User: The target is a transglutaminase-like domain-containing protein from Nitrososphaerota.

Target sequence: MNLTLYKQISRQYNDNEILTYVNHMIPHNVLLQFNRHSYQEDQSFRVIFQWFKNDFMKWMPKNLQCNICNIQMKLQYLPGKSWEVRAIEIYECMKCGSKYVFPRYGEIKKIADTRVGRCSEWSMLFGAILNSLSFPTRIVHDYLDHCWNETYIRSKWIHIDSTLEYPISFNHPHYYEQNWRKEYEHIIAFSSNSIEDVTRFYTEKWDTEVLMKRIKNKTDRKINMLSKLYLRL

Starting binder: SEFEKLLAKLQSLQEEYLELVIVMEFGNESSPFAGFTPEQLEKMEDFLLDEGEKAEEEVRKYAKEHGIDVSF

In silico complex, binder last:
């Protein structure tokens, strides 16, 4: 459920040193273009999404290929012992012995230094970048297998996903259900002091399917208990 | 008092549930849950959810009967 991780990420979103660090990684020309469109959030976000996805970050594939032998590398998974490094993935080419190490960092500065990851690393870092630009932004976790962000604009939390191409990356909460055929039950947003069930904003089937599936659901009971304990973390 | 005993029982179950969640997330060799299989962890979670909910109901019932405000 990544409870401890997302608590610590939310704390990092309020850490001025971390926010300053990631803000300095934004190229000057990107900041100028972002500020030029400050009265049109969709155009401002277009600039930052395109830079982040196309120029800054690299996707970490699950089926990593050896650069020398062009065969799939063998994965060794080492479980993490804390939120700072959640796991270590070690890829080895069984032909030439080449190795690649992918630590699953929870420390935003280390994600920013490596610029490599999957949906979680992308979302954790992008949320920090937007917070550094004075857009309150939080982590959102789909209990099935995906995470993204929400940013607070004009009294509303708006869906954003830095892994997707613009314009889908901005305010397309129904994209996953329509295009990935997700059968949602629980989607949770994480702040420093609380968690929020945001499932109803991501499905058109809330009243007809989702609510009925959740009656006496174990995950619902877990979320209820954890929401009461979250502040104590 | 009886209320304090009920509340302490609830808080103890909640603390144990947090410990279990941390073990399930990252492991912990010093935890009483260290070395549990995934099946054993799931059964323990079911137990702690059940007992925690019962304990919470007991606290709420006692508080209602005695005019005590609770924030949960």
């Amino acid at each position: 459920m990544n409870l401890t991780l997302y608590k610590q990420i939310s704390r990092q979103y309020n850490d001025n040193e971390i926010l300053t660090y990631v803000n300095h990684m934004i190229p000057h020309n990107v900041l100028l273009q972002f500020n030029r469109h400050s009265y049109q959030e969709d155009q401002s976000f277009r600039v930052i999404f395109q830079w982040f996805k196309n120029d800054f970050m690299k996707w970490m594939p699950k089926n990593l290929q050896c650069n020398i032998c062009n065969i799939q590398m063998k994965l060794q998974y080492l479980p993490g012992k804390s939120w700072e490094v959640r796991a270590i993935e070690i890829y080895e080419c069984m032909k030439c012995g080449s190795k690649y190490v992918f630590p699953r960092y929870g420390e935003i500065k280390k994600i920013a230094d490596t610029r490599v990851g999957r949906c979680s690393e992308w979302s954790m870092l992008f949320g920090a970048i937007l917070n550094s630009l004075s857009f309150p932004t939080r982590i959102v976790h789909d209990y099935l297998d995906h995470c993204w962000n929400e940013t607070y604009i004009r009294s509303k939390w708006i869906h954003i996903d830095s892994t997707l191409e613009y314009p889908i990356s901005f305010n397309h909460p129904h994209y996953y259900e329509q295009n990935w055929r997700k059968e949602y039950e629980h989607i949770i947003a994480f702040s420093s002091n609380s968690i929020e069930d945001v499932t109803r904003f991501y499905t058109e089937k809330w009243d007809t399917e989702v609510l009925m599936k959740r009656i006496k659901n174990k995950t619902d009971r877990k979320i209820n208990m954890l929401s009461k304990l979250y502040l104590r973390l | 008092s009886e209320f304090e005993k009920l509340l302490a029982k609830l808080q103890s179950l909640q603390e144990e549930y947090l410990e279990l969640v941390i073990v399930m997330e990252f492991g912990n060799e010093s935890s009483p849950f260290a070395g549990f299989t995934p099946e054993q962890l799931e059964k323990m979670e079911d137990f702690l959810l059940d007992e925690g909910e019962k304990a919470e109901e007991e606290v709420r019932k006692y508080a209602k009967e005695h005019g005590i405000d609770v924030s949960f």

All structures and binding effects here are model predictions, so experiments might show something different. What does F26P+E45K do in round 1?

Reply: It gives a predicted loss. In the starting binder, F26 rests against target T4, K81, S82 and W83, while E45 forms salt bridges with target K218 and K222. The variant has no reliable pose. Proline may disturb the first helix, and K45 may repel those lysines.

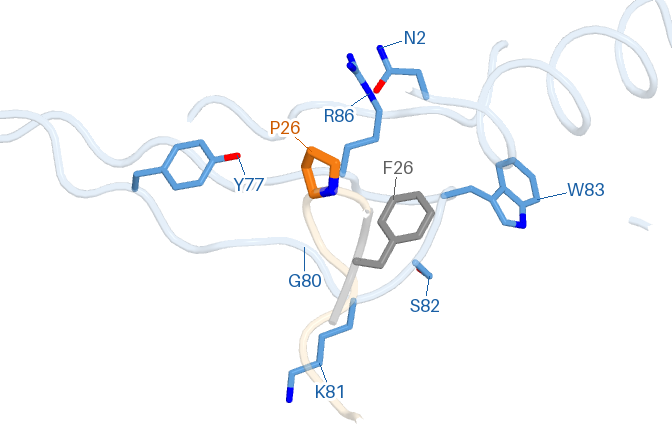
F26P overlaid on the earlier pose near target K81, S82 and W83, with the old side chain gray, the new one orange and target residues blue. The close-ups each come from a single predicted structure, whose polar contacts are dashed; a bond that most other predictions lack is treated as absent in the text.

User: What about D50S+E56L?

Reply: Computed binding goes down sharply. The edits remove two acids from the second helix, D50 paired with target R221 and E56 with target K228. The binder's placement becomes uncertain, plausibly because neither replacement can form a salt bridge.

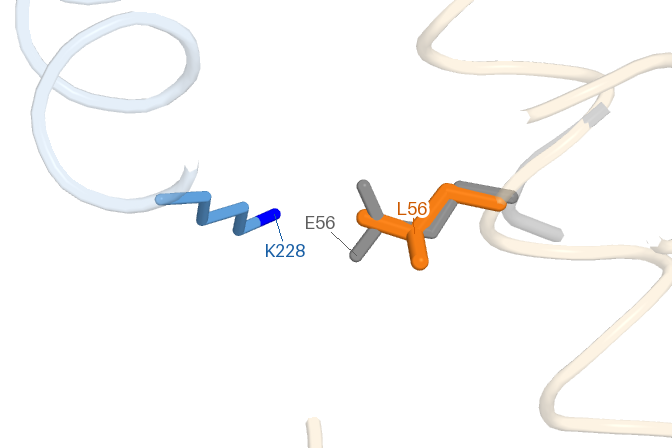
E56L overlaid on the earlier pose beside target K228.

User: How does F26Y+K54E fare?

Reply: It is far superior by the score and becomes the incumbent. Y26 keeps an aromatic ring against target T4, S82 and W83, exchanging K81 for L5. Binder Q14 and Y17 gain packing, though E42 loses its salt bridge. Position 54 makes no lasting contact either way, but extra negative charge may suit this basic site, so neither edit alone gets the credit.

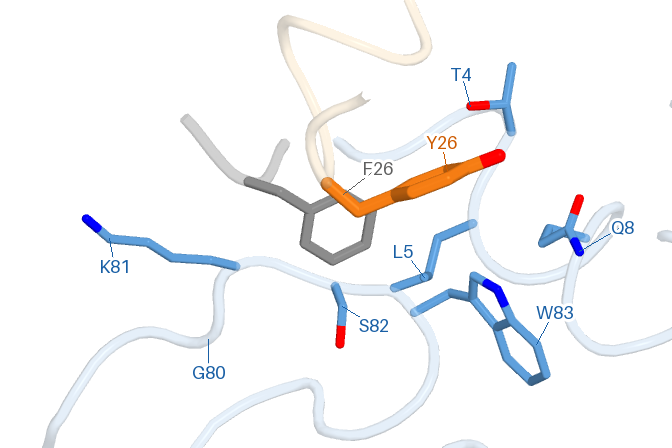
F26Y with target T4, L5, S82 and W83.

User: What happens with F3W+Y26H+L49Y on top of that?

Reply: A large predicted loss follows. In the incumbent, F3 touches target L233, Y26 lies by target T4 and W83, and L49 nestles among target K218, R221, K222 and M225. Tyrosine may crowd that last spot, but without a dependable pose the cause stays open.

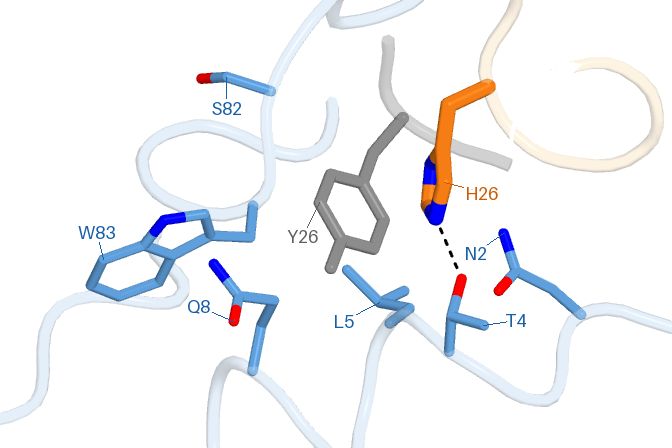
Y26H with target T4, L5, S82 and W83.

User: And Q14N+L18K+E42Y in round 5?

Reply: That design is far inferior by the score. Beforehand, Q14 lies against target M225, K228 and L229, L18 meets target T4, L226 and L229, and E42 only grazes the target. The variant cannot be placed reliably; putting a charge against the target's leucines is a likely cost.

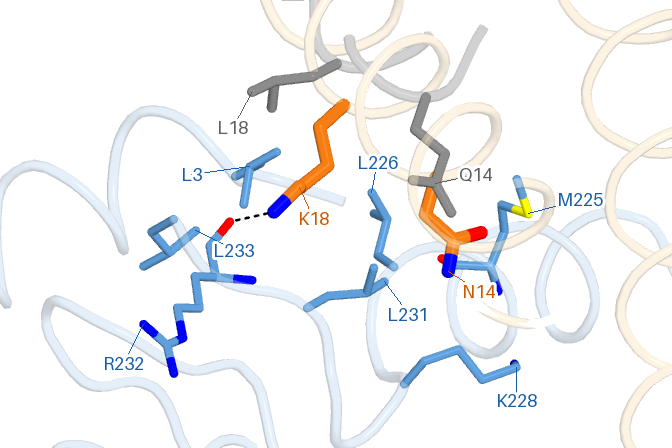
Q14N+L18K with target M225, L226 and K228.

User: What comes of Y17F+E42F+E45D?

Reply: Computed binding drops steeply. Y17, which lies across target K222, M225 and L226, loses its hydroxyl, and the acid reaching target K218 and K222 gets shorter. E42F also removes negative charge nearby. Any of these could contribute, and no clear pose emerges.

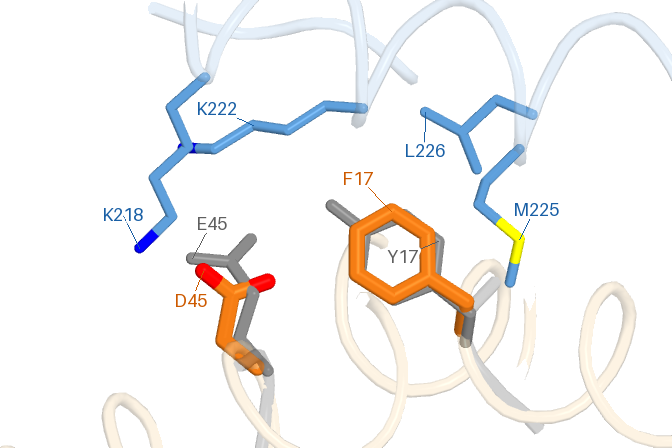
Y17F+E45D overlaid on the earlier pose near target K218, K222, M225 and L226.

User: How about Q11F+L18Y?

Reply: This is a predicted gain, and both edits join the incumbent. F11 leans on target R232, which Q11 only brushed. Y18 keeps leucine's contacts with target L226 and L229, adds L3, and hydrogen-bonds to the backbone of L3 and T4. Tyrosine seems suited to a greasy patch bordered by exposed backbone. The pose also shifts, bringing binder E25 and Y26 to target M1 and pairing binder E15 with target R232.

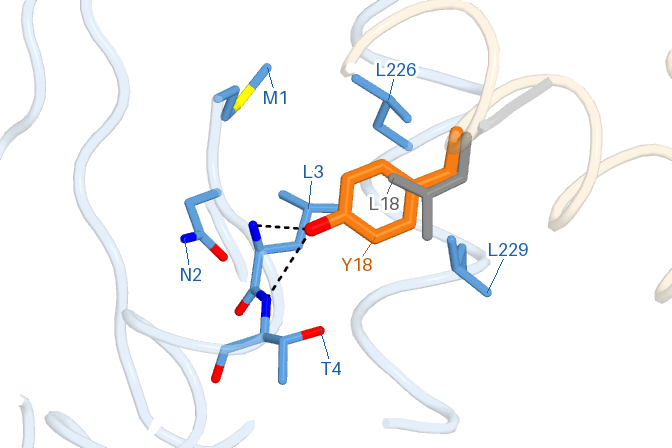
L18Y near target L3, T4, L226 and L229, with the old binder overlaid on the new pose.

User: What does E25D+Y26P do?

Reply: It brings a large predicted loss. D25 retains the hydrogen bond to target M1's backbone but gives up E25's packing on target Y143 and salt bridge with target K222. P26 loses tyrosine's packing and hydrogen bond with M1 and merely skims Y143. Proline may also strain the helix.

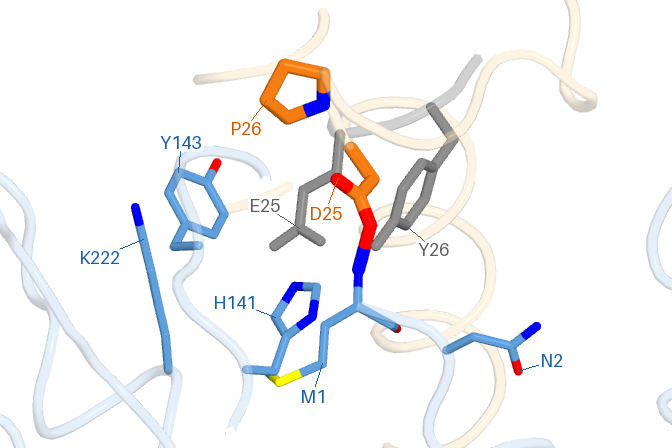
E25D+Y26P with target M1, Y143 and K222.

User: Round 9 is F11I+Y17N+R60S. What is the result?

Reply: By the score, it is far inferior. The edits remove the rings lying on target R232 and on target K222, M225 and L226, and the binder has no trustworthy placement. Any relief from removing binder R60's positive charge beside target K228 is apparently outweighed.

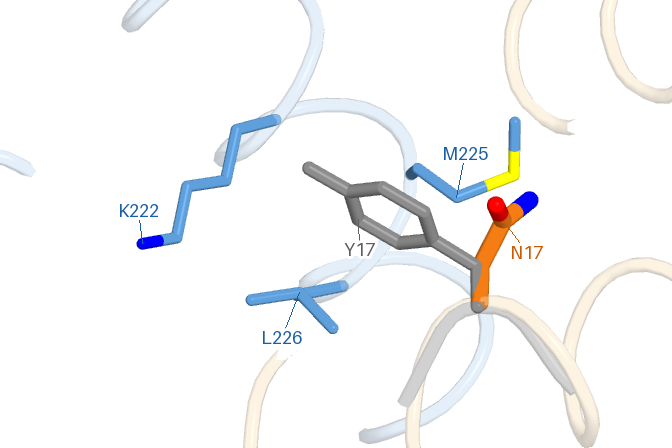
Y17N overlaid on the earlier pose near target K222, M225 and L226.

User: And Q14Y+Y18V?

Reply: Computed binding goes down a long way. The incumbent's Q14 touches target M225 and hydrogen-bonds to R232, where a ring may fit poorly. Valine lacks the reach and hydroxyl that link Y18 to the backbone of target L3 and T4. The new pose is too uncertain to separate these effects.

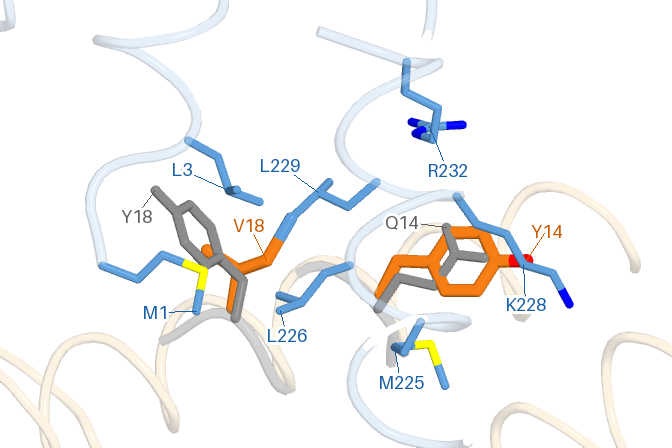
Q14Y+Y18V with target L3, M225, L229 and R232.

User: How does F11W+I22L+E25D compare?

Reply: Computed binding is essentially unchanged, so the incumbent stays. W11 covers target R232 as F11 does, and position 22 still only grazes target M1. D25 again keeps the M1 hydrogen bond while losing target Y143 and K222. That tolerance points to proline as the main problem in round 8, unless the other edits compensate here.

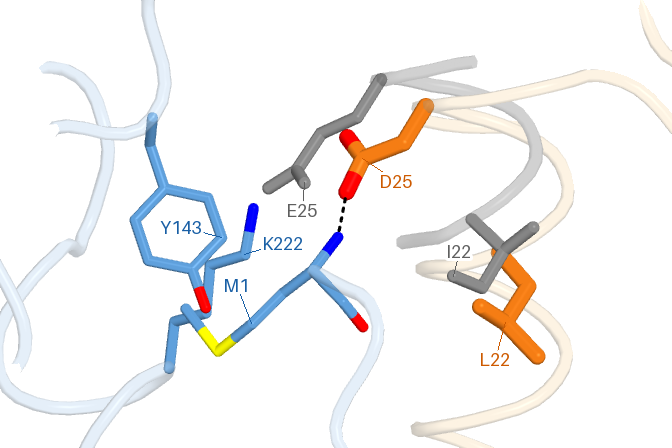
I22L+E25D with target M1, Y143 and K222.

User: What about E15K+Y18W?

Reply: The predicted loss is large. E15K turns a salt bridge with target R232 into a potential repulsion. Tryptophan is bulkier than Y18 and has no hydroxyl to offer the backbone of target L3 and T4. Either could explain why no convincing pose appears.

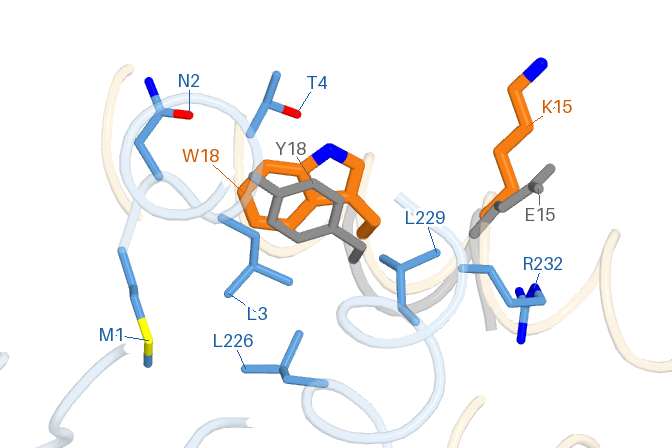
E15K+Y18W with target L3, T4, L229 and R232.

User: Where does Y17K+E25Y+L49Y land?

Reply: It is far inferior to the incumbent by the score. Lysine replaces a ring beside target K222, the acid pairing with K222 disappears, and L49's place against target K218, R221 and M225 must take a larger residue. Repulsion and crowding are plausible, though the pose is unresolved.

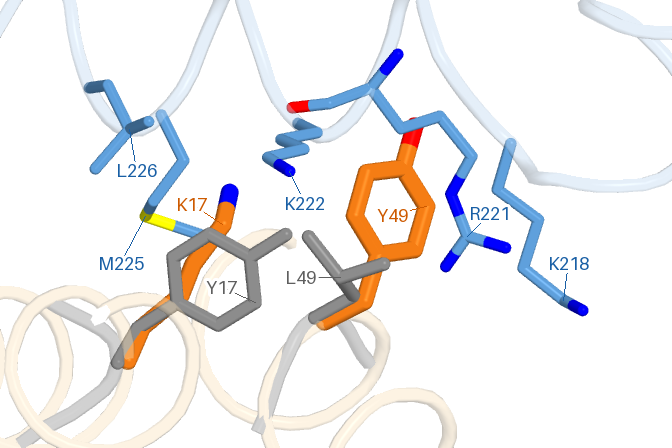
Y17K+L49Y overlaid on the earlier pose near target K218, R221, K222 and M225.

User: What follows from E42R+D46K+L49M?

Reply: Computed binding falls heavily. The incumbent's D46 forms a salt bridge with target K218, and E42 sits close by, so both reversals probably repel that lysine. With no reliable pose, it is unclear whether methionine preserves L49's packing.

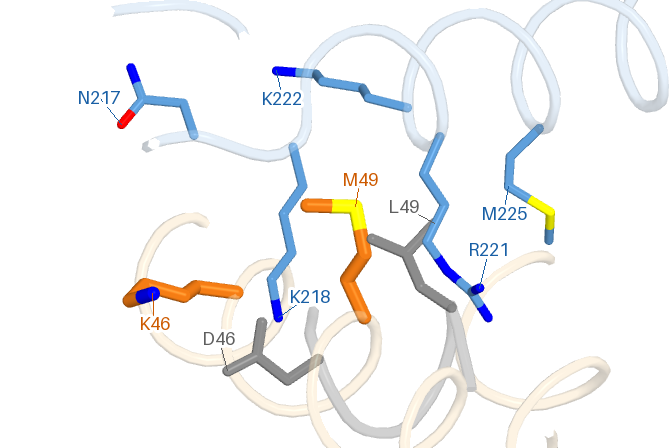
D46K+L49M with target K218, R221 and M225.

User: And D46K+R60W in round 15?

Reply: This too is a large predicted loss. The salt bridge to target K218 vanishes, and neither new side chain holds a target contact. The binder shifts, pulling F11 and Q14 off target R232 and Y17 off target K222. D46K is the likelier culprit, given the previous round, but it is not tested alone.

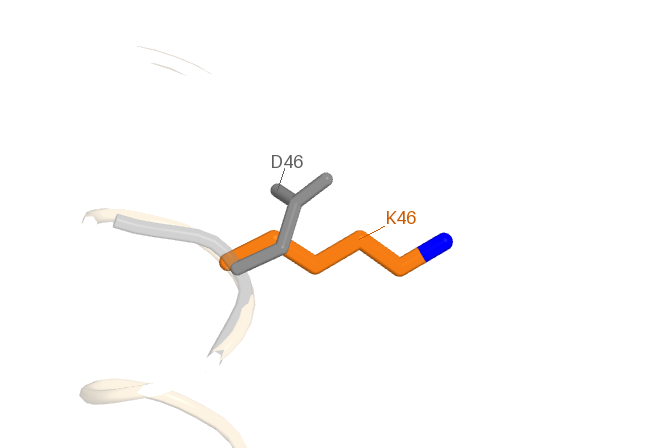
D46K with the old binder overlaid on the new pose and no target residue near enough to draw.

User: How does F3Y+F11Y+E42D do?

Reply: Computed binding goes up, making this the incumbent. D42 forms a salt bridge with target K218, which E42 hardly touched. Y11 keeps a ring on target R232, position 3 stays off the interface, and binder F72 now meets target K228. The added bridge may help, though the edits' shares cannot be separated.

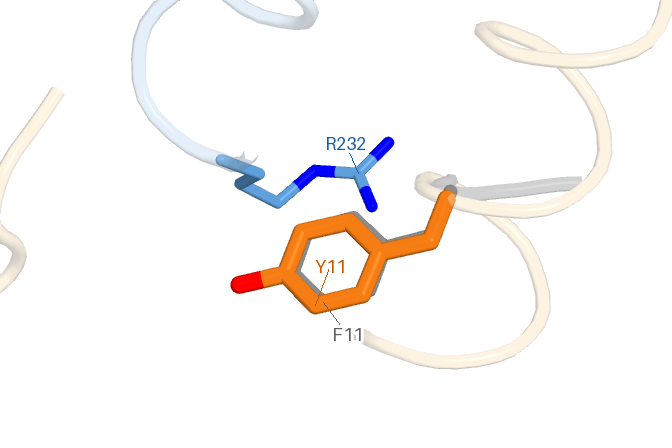
F11Y beside target R232.

User: What does Y18L+E53D give?

Reply: It gives a large predicted loss. Leucine cannot make Y18's hydrogen bonds to target L3 and T4, and shortening E53 may break its salt bridge with target R221. No dependable pose remains. Earlier designs dock with L18, so the shorter acid or the changed context probably matters too.

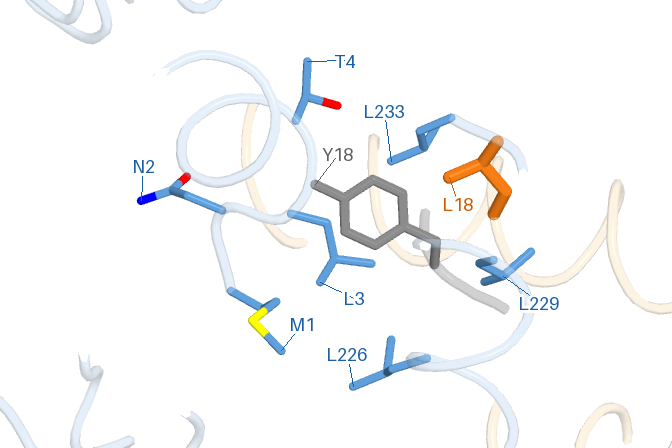
Y18L with target L3, T4, L226 and L229.

User: Which design is best overall?

Reply: The incumbent from round 16, which differs from the start by F3Y+Q11Y+L18Y+F26Y+E42D+K54E. It is far superior to the start by the score, and its interface is predicted with confidence.

Final binder: SEYEKLLAKLYSLQEEYYELVIVMEYGNESSPFAGFTPEQLDKMEDFLLDEGEEAEEEVRKYAKEHGIDVSF

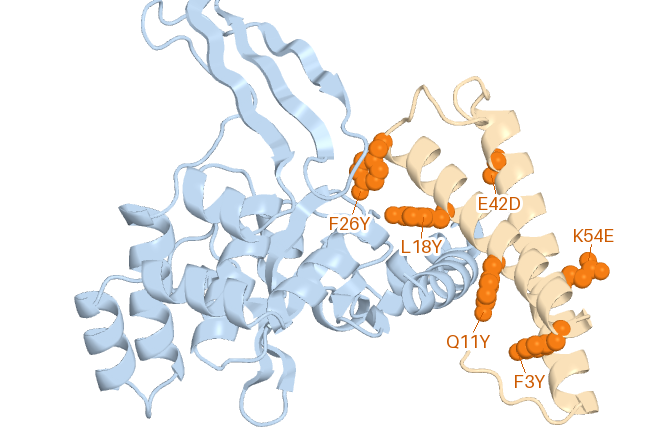
The final complex, with the target pale blue, the binder pale orange and side chains that differ from the start as orange spheres.

User: What does this target want from a binder?

Reply: On the first helix, the predictions favor aromatic packing combined with hydrogen bonds. Binder Y17, Y18 and V21 cover the patch around target M225, L226 and L229, while binder Y18, E25 and Y26 bond to the target's N-terminal backbone. Target R232 takes a ring at binder position 11, supported by Q14 and E15.

On the second helix, they favor acids facing the target's basic residues: binder positions 42, 45 and 46 for K218, 50 and 53 for R221, and 56 for K228. Binder L49 supplies nonpolar packing among them.

They disfavor reversing or removing those acids, proline at 26, losing tyrosine at 17 or 18, and tyrosine at 49. Every round combines edits, so these preferences are inferences from recurring patterns and modelled contacts.